# Minibinder mutants against a Pseudomonas integrating conjugative element protein

The binder covered an exposed β-strand edge and a long, largely hydrophobic helical surface on its target, a Pseudomonas integrating conjugative element protein of the PFL_4709 family. The starting design, a 64-residue minibinder, paired its first strand with that edge and laid two helices across the helical surface. All structures and outcomes here came from computer modelling and, though plausible, were not checked by experiment.

Target sequence: MTLRNARYRPAYLGPLVLGLACLRAEAVDVVAYTDRHHPLTQTQGARVVLLDEAARLQGELSRDLPPDLATAEQRVRHRLGQTPALAQQLANAYQDLLQAWHLGLTHLPAVVVDHRYVVYGDMNVARAVTRIERQQGRRP

Starting binder: MLSLVIFADDDKAGEASPPPPSKEEQEAIKELAESSEEFEKTGSLAAFRKLQTLTRKLFSLITQ

Predicted starting complex, target first:
Amino acid sequence: MTLRNARYRPAYLGPLVLGLACLRAEAVDVVAYTDRHHPLTQTQGARVVLLDEAARLQGELSRDLPPDLATAEQRVRHRLGQTPALAQQLANAYQDLLQAWHLGLTHLPAVVVDHRYVVYGDMNVARAVTRIERQQGRRP
Amino acid sequence: MLSLVIFADDDKAGEASPPPPSKEEQEAIKELAESSEEFEKTGSLAAFRKLQTLTRKLFSLITQ
């Protein structure tokens, strides 16, 4: 175990590791925001965010609630407790909505590059990124 | 803040970034965070209903 642990210190292993870090510093950050009505294609290399996920999860929690408020609350509380990761899934979905709003998104789908550039209405994520890169002069 | 906007259907290089978040938007962010924490801790139906309302509002603003 000792010799193999030493080789997991890339800062000391050679220029190739440093070169990859430099390339990564120039790497494009791609987040594709969409919903269930706008399925995406060619999403490799992008983070895909479904902005209707919070509403979907809330719909599952509030399915078939009785009119009695105390009983409805107990049912929602019970459903929340049955799925261990659900609170975290909701929190993540809320943060995604807030991030989309902070960016000023106004349409879906939205392919966002480097938190600055957006293509609306293109379900092909790789093509959307190419459109942005051509406008920036990164591709001839 | 967004600095380049392209609409694929129109094939236009867009201009006009959306405006910065309003005071109303900042207040909604705070209410969402507080209601989310309350719901996670207590399962309160009141907090849940606030979260549903805020979620619908945010989504409608993003999907104009």

Each mutant was built from the best design so far, called the incumbent, and compared with it. Mutations always refer to the binder.

## 1. L4I/I29T/L51Y

The L4I/I29T/L51Y mutant was predicted to bind far worse than the start. Binder Leu4, in the first strand, had made backbone hydrogen bonds with target Arg116 and Val118, and isoleucine lost them. In the binder's helices, Thr29 gave up target Trp101 and Tyr51 lost a backbone bond to target Gln58. Disturbed strand pairing was a plausible contributor.

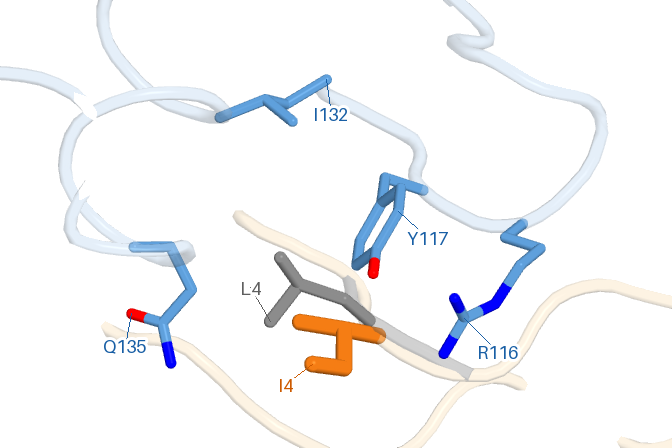
L4I beside target Arg116, Tyr117 and Gln135, with the old side chain gray, the new one orange and target residues blue. These views use one predicted model apiece and draw its polar contacts as dashes; a bond that most other predictions lack is treated as absent in the text.

## 2. M1T/I6V/I62N

With M1T/I6V/I62N, predicted affinity decreased sharply, and the binder could not be placed reliably. Binder Met1 had only grazed the target, but Ile6 had packed against target Val119, Arg131 and Ile132, and binder Ile62 against target Leu97, Ala100, Trp101 and Leu105. Shortening one isoleucine and making the other polar probably weakened both patches.

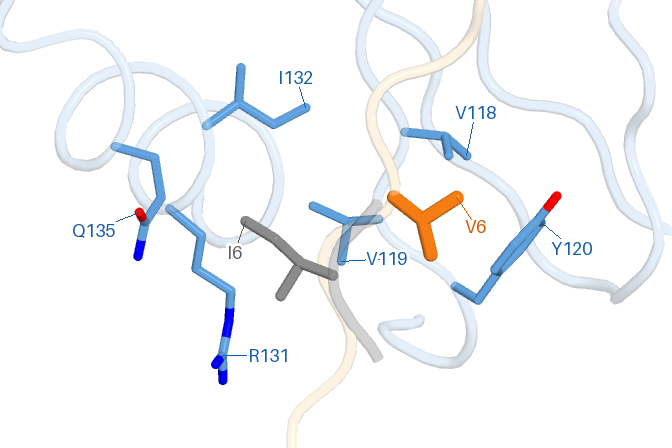
I6V laid onto the earlier design's pose, near target Val119, Arg131 and Ile132.

## 3. L4F/F48T

L4F/F48T was expected to be a much weaker binder, and it gave no trustworthy complex. Binder Phe48, in the second helix, had rested on target Gln58, Leu61 and Ser62, a surface that a small threonine would struggle to cover. A ring at binder position 4 may also have fitted poorly beside target Tyr117.

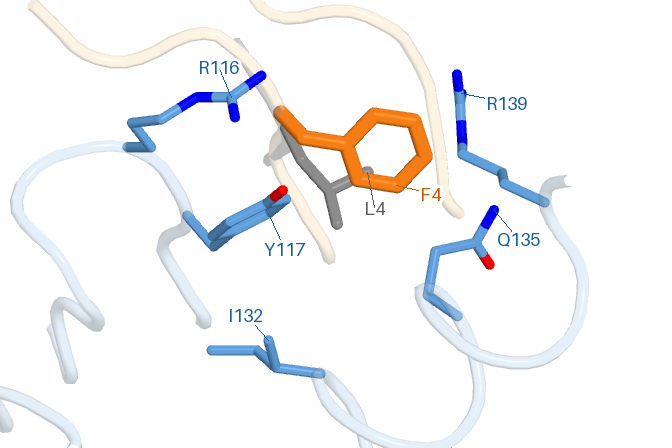
L4F with target Arg116, Tyr117, Ile132 and Gln135.

## 4. S3R/E25D/L45Y

S3R/E25D/L45Y was predicted to bind better and became the incumbent. Binder Leu45, early in the second helix, had reached only target Glu73. Tyrosine lost the backbone bond there but spread across target Leu65, Leu69, Ala72, Glu73 and Val76, a mostly nonpolar patch suited to a broad ring. Nearby, binder Gly43 gained a backbone bond to target Arg77.

Binder Arg3 kept its backbone pairing with target Arg116 and packed against it despite their like charges, while binder Asp25 lost glutamate's hold on target Trp101. The tyrosine seemed the likeliest source of the gain, although it was not tested alone.

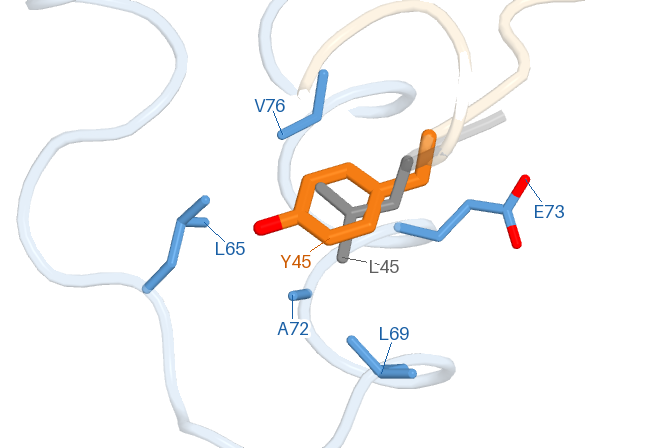
L45Y with target Leu65, Leu69, Ala72, Glu73 and Val76.

## 5. I6V/F48Q/I62V

By the score, I6V/F48Q/I62V was far inferior to the new incumbent. No dependable binding arrangement emerged. The valines shortened binder side chains that had packed near target Val119 and Trp101, and glutamine replaced the ring lying on target Leu61, so the cost may have come from thinning several hydrophobic contacts at once.

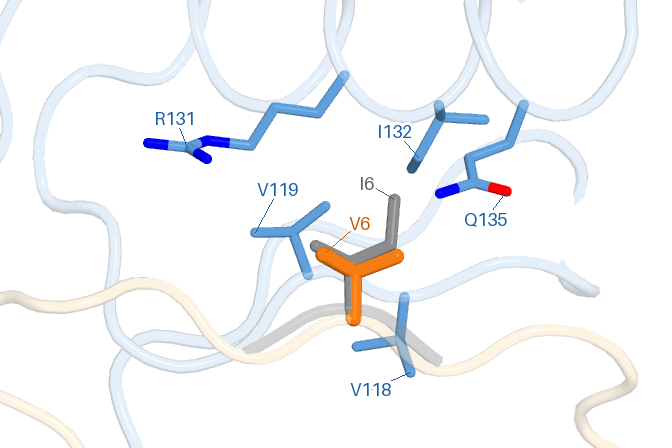
I6V with target Val118, Val119, Arg131, Ile132 and Gln135.

## 6. K12I/Q64W

The K12I/Q64W mutant was predicted to bind more weakly. Binder Ile12 packed against target His107, which lysine had only brushed. At the binder's C-terminus, Trp64 reached target Thr34, Asp35, His38, Leu108 and Pro109 but gave up backbone pairing with Thr106. Binder Thr55 and Leu58 also lost some packing, suggesting that the new contacts came at the expense of the second helix's fit.

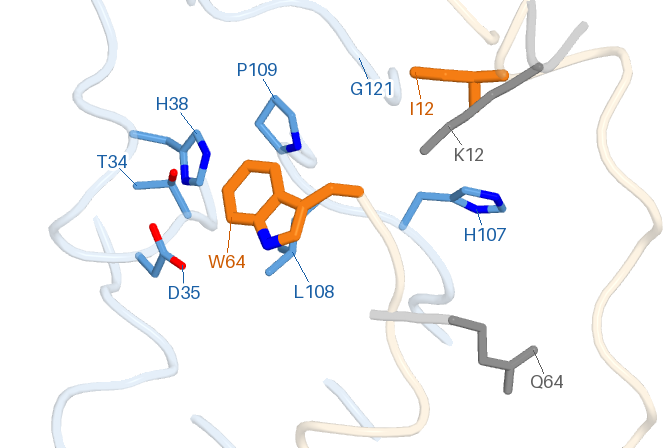
Q64W and K12I, with the old binder laid onto the new pose, near target Asp35, His38, His107 and Leu108.

## 7. P21K/F39V/G43N

Predicted affinity decreased greatly for P21K/F39V/G43N. Binder Phe39, in the first helix, had spanned target Val76, Leu80 and Leu90, whereas valine reached only Leu80, and binder Tyr45 slipped off target Leu65 and Ala72. Binder Lys21 added hydrogen bonds to the backbone of target Trp101 and His102, and binder Asn43 kept the bond to target Arg77. The lost hydrophobic packing apparently mattered more.

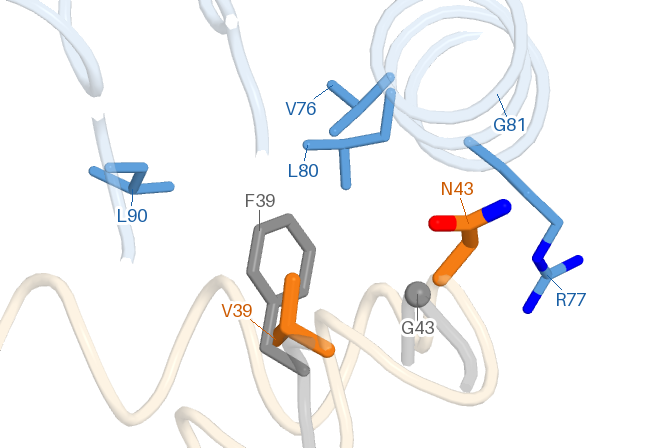
F39V and G43N with target Val76, Arg77, Leu80 and Leu90.

## 8. G43E/T55Y/L58Y

G43E/T55Y/L58Y was predicted to bind much worse. Binder Glu43 lost the loop's backbone bond to target Arg77. In the binder's second helix, Tyr55 exchanged a hydrogen bond with target Gln58 for one to the backbone of target Leu51, and Tyr58 kept target Trp101 but lost Leu97. The bulky rings may have displaced the helix, since binder Leu51 also lost its bond to target Gln58.

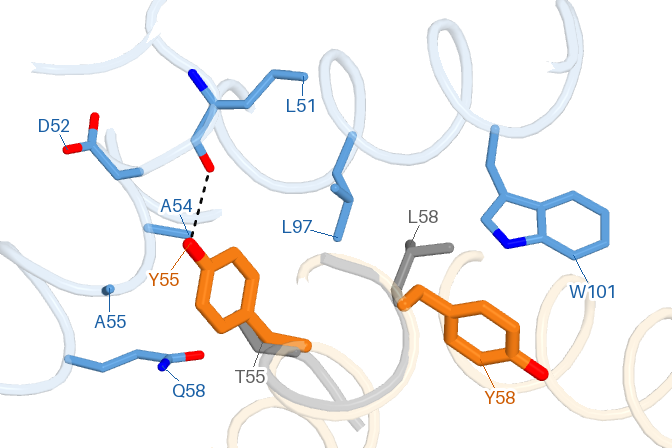
T55Y and L58Y with target Leu51, Gln58, Leu97 and Trp101.

## 9. E40T/F59Y/I62W

E40T/F59Y/I62W left predicted affinity essentially unchanged and was not carried forward. Binder Thr40 settled against target Leu90, Ala91 and Tyr94, and binder Tyr59 hydrogen-bonded to target Asp35. Binder Trp62 retained isoleucine's packing partners and extended to target Leu51 and Leu108. However, binder Leu51 and Gln52 lost contacts with target Gln58, so gains and losses may have cancelled.

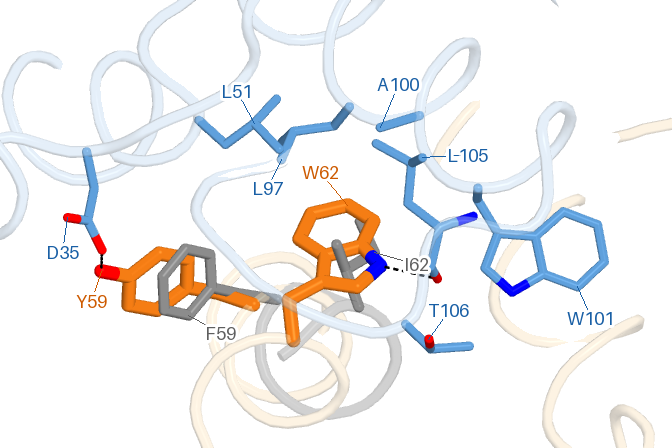
I62W and F59Y with target Asp35, Leu51, Leu97, Trp101 and Leu105.

## 10. F7I/L61R

A weaker binder was expected from F7I/L61R. Binder Phe7 had touched both His107 and Tyr120 of the target, while isoleucine kept only Tyr120. Binder Arg61 abandoned leucine's packing on target Trp101, and the binder's C-terminal end lost its backbone bonds to target Thr106. Either mutation could have hurt by uncovering an aromatic target residue.

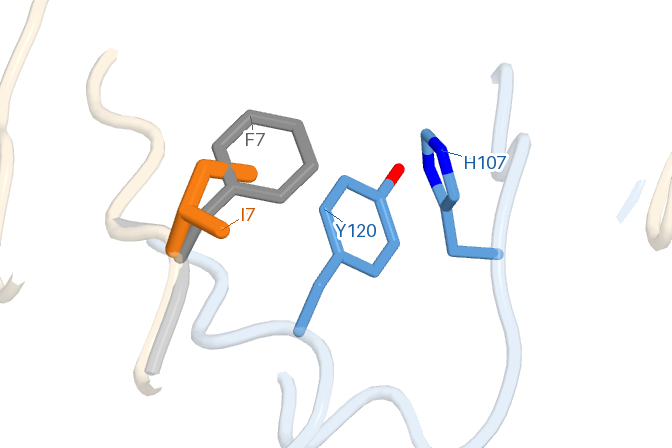
F7I with target His107 and Tyr120.

## 11. F48I/L51F

F48I/L51F was far inferior by the score, and its position on the target was uncertain. Binder Phe48 had packed around target Leu61, and binder Leu51, a helical turn away, against target Tyr94. Both replacements were hydrophobic, which suggested that this stretch needed a particular shape as well as nonpolar chemistry.

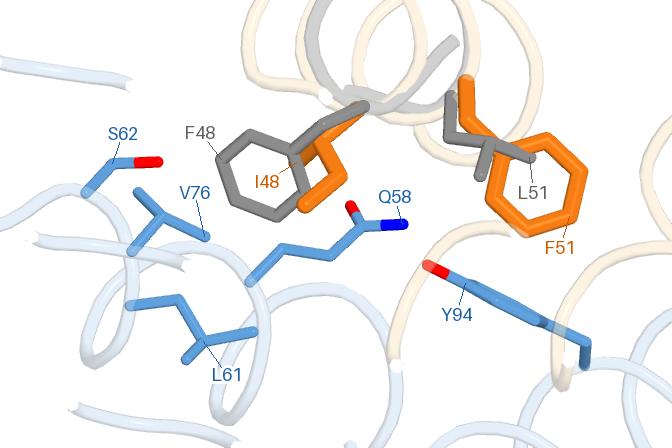
F48I and L51F with target Gln58, Leu61, Ser62 and Tyr94.

## 12. F7D/E40A/F48L

The F7D/E40A/F48L mutant was predicted to bind worse. Binder Asp7 scarcely reached target Tyr120, and binder Leu48 held target Leu61 and gained Val76 while leaving Gln58 and Ser62. Binder Glu40 had made only glancing contact, so removal of the rings seemed a likelier cause than the alanine.

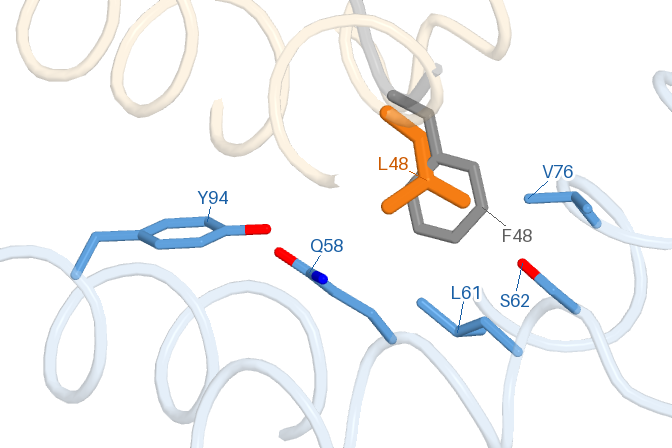
F48L with target Gln58, Leu61, Ser62 and Val76.

## 13. R3M/F39L/I62V

Predicted affinity decreased with R3M/F39L/I62V. Binder Met3 preserved the pairing with target Arg116 and removed the neighbouring like charge. However, binder Leu39 lost target Val76 and Leu90, and binder Val62 lost target Leu97 and Leu105. Any electrostatic relief was apparently outweighed by the shorter reach of these side chains.

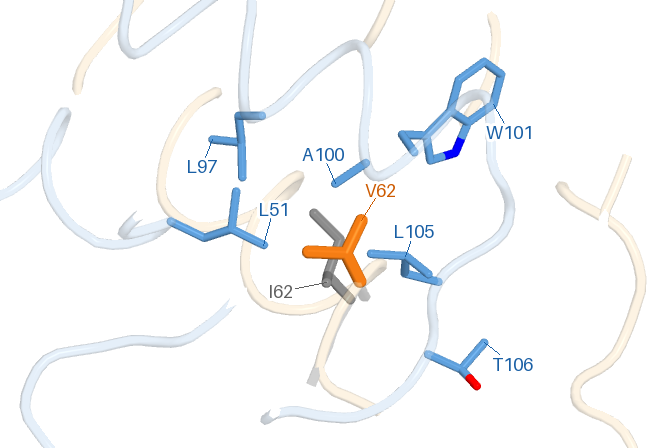
I62V with target Leu97, Ala100, Trp101 and Leu105.

## 14. L2W/F39Y/T55L

L2W/F39Y/T55L was predicted to bind far more weakly, with no reliable complex to show why. Every mutation enlarged a side chain already in contact: binder Leu2 against target Arg116 and Val118, binder Phe39 against target Leu80 and its neighbours, and binder Thr55 against target Gln58. Crowding was possible, as was a penalty for losing threonine's hydrogen bond.

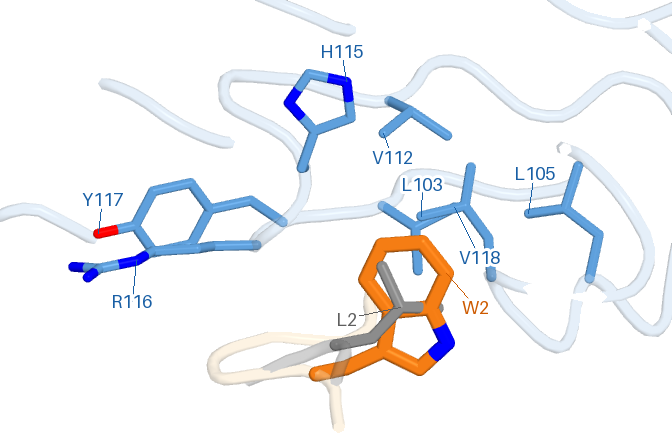
L2W with target Leu103, Arg116 and Val118.

## 15. F7L/F48D/I62L

F7L/F48D/I62L was expected to be a far weaker binder, and the model found no convincing placement for it. Aspartate at binder position 48 would have brought a charge against target Leu61, a probable liability. The leucines also reshaped side chains that had met target Tyr120 and Trp101, and their share of the loss could not be separated.

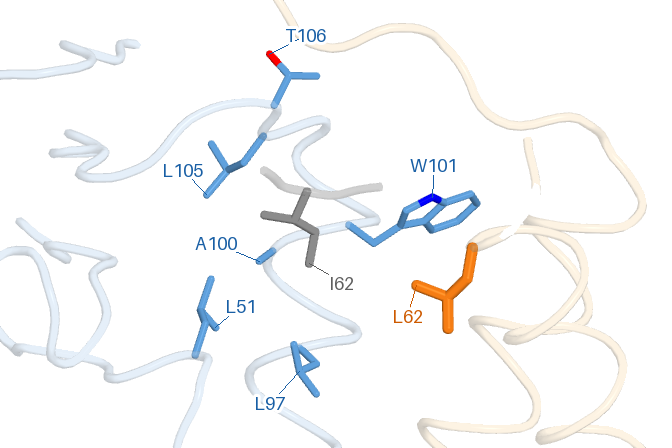
I62L laid onto the earlier design's pose, near target Leu97, Ala100, Trp101 and Leu105.

## 16. F7I/L32Q/F39L

For F7I/L32Q/F39L, predicted affinity decreased steeply. Binder Ile7 made no lasting contact, binder Gln32 kept target Leu98 but lost Tyr94, and binder Leu39 again reached only target Leu80. Backbone bonds to target Arg77 and Thr106 also disappeared, consistent with loosening across the interface.

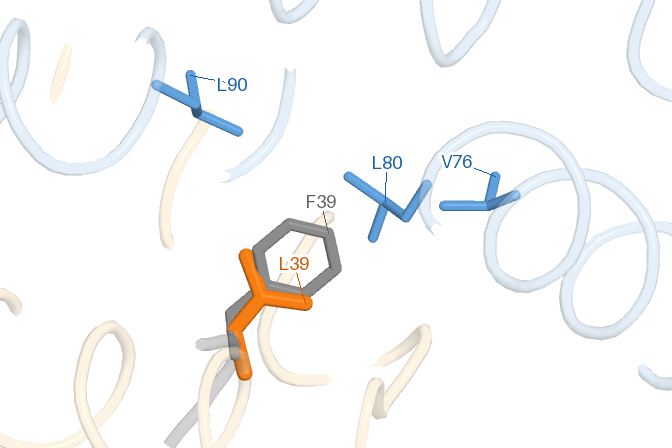
F39L with target Val76, Leu80 and Leu90.

## 17. F7Y/Y45E

F7Y/Y45E was inferior by the score. Binder Glu45 contacted only target Glu73, much as the original leucine had, and left the surrounding nonpolar patch. This supported a role for the ring at binder position 45 without proving it, because binder Tyr7 also lost contact with target His107.

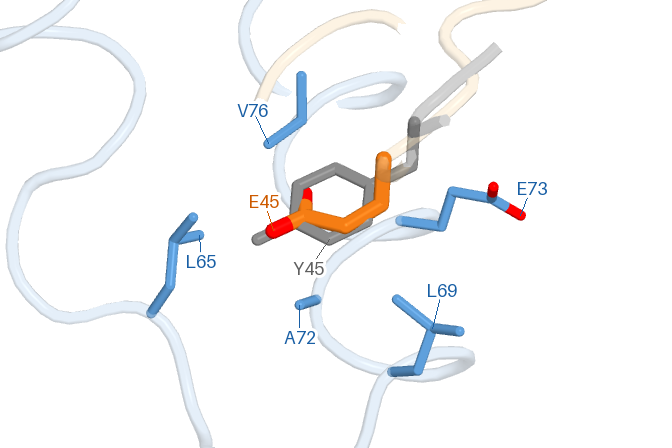
Y45E with target Leu65, Leu69, Ala72, Glu73 and Val76.

## 18. D11G/I29A

D11G/I29A was predicted to bind more tightly and became the incumbent. Binder position 11 had no stable target contact just before or after the mutation, and binder Ala29 touched target Trp101 as isoleucine had. Elsewhere, binder Gln26 gained target Trp101, and binder Thr55 and Phe59 gained target Leu97, while some packing on target Ala55, Gln58 and Thr106 was lost. A small, helix-favoring alanine may have let the helices settle differently, but the contacts did not clearly explain the gain.

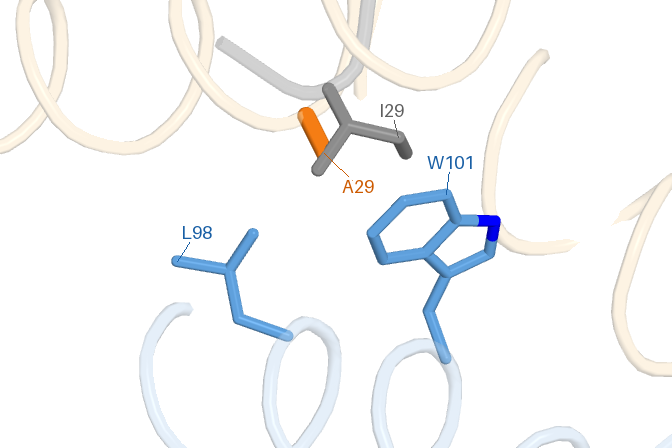
I29A with target Leu98 and Trp101.

## The final design

The best design carried S3R/D11G/E25D/I29A/L45Y, from mutants 4 and 18. It was predicted to bind better than the start, and its interface was modelled with confidence.

Final binder: MLRLVIFADDGKAGEASPPPPSKEDQEAAKELAESSEEFEKTGSYAAFRKLQTLTRKLFSLITQ

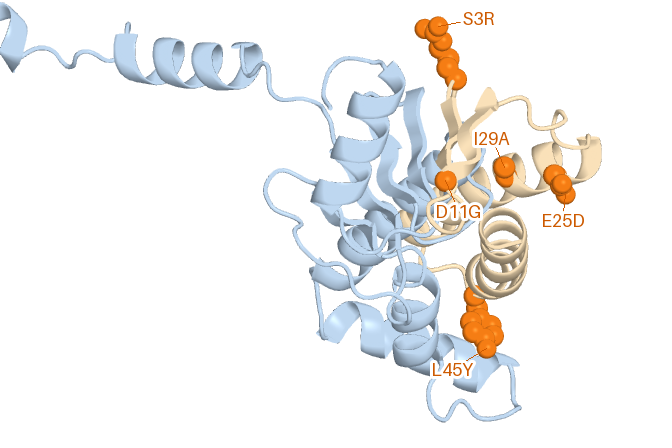
The whole final complex, with the target pale blue, the binder pale orange and side chains that differ from the start as orange spheres.

## What the target wanted from a binder

Because mutations always came in groups, the preferences at single positions were inferences. Along the target's strand edge, the predictions favored backbone pairing of binder residues 3 to 8 with target Arg116, Val118 and Tyr120, supported by binder Leu4, Ile6 and Phe7. Every mutant that replaced one of those three was inferior by the score.

On the helical surface around target Leu61, Leu65, Val76 and Leu80, they favored the aromatic side chains of binder Phe39, Tyr45 and Phe48. Further along, they favored binder Leu32 and Leu51 against target Tyr94, a compact hydrogen-bonding Thr55 facing target Gln58, and binder Leu58, Phe59, Leu61 and Ile62 over the hydrophobic region around target Leu97 and Trp101. Binder position 62 appeared to tolerate tryptophan, while alanine sufficed at position 29.

The predictions argued against smaller or polar replacements for the binder's aromatic anchors, shortening Ile62, and adding bulk at position 55. They also gave little reason to add new contacts where doing so cost existing packing or backbone hydrogen bonds.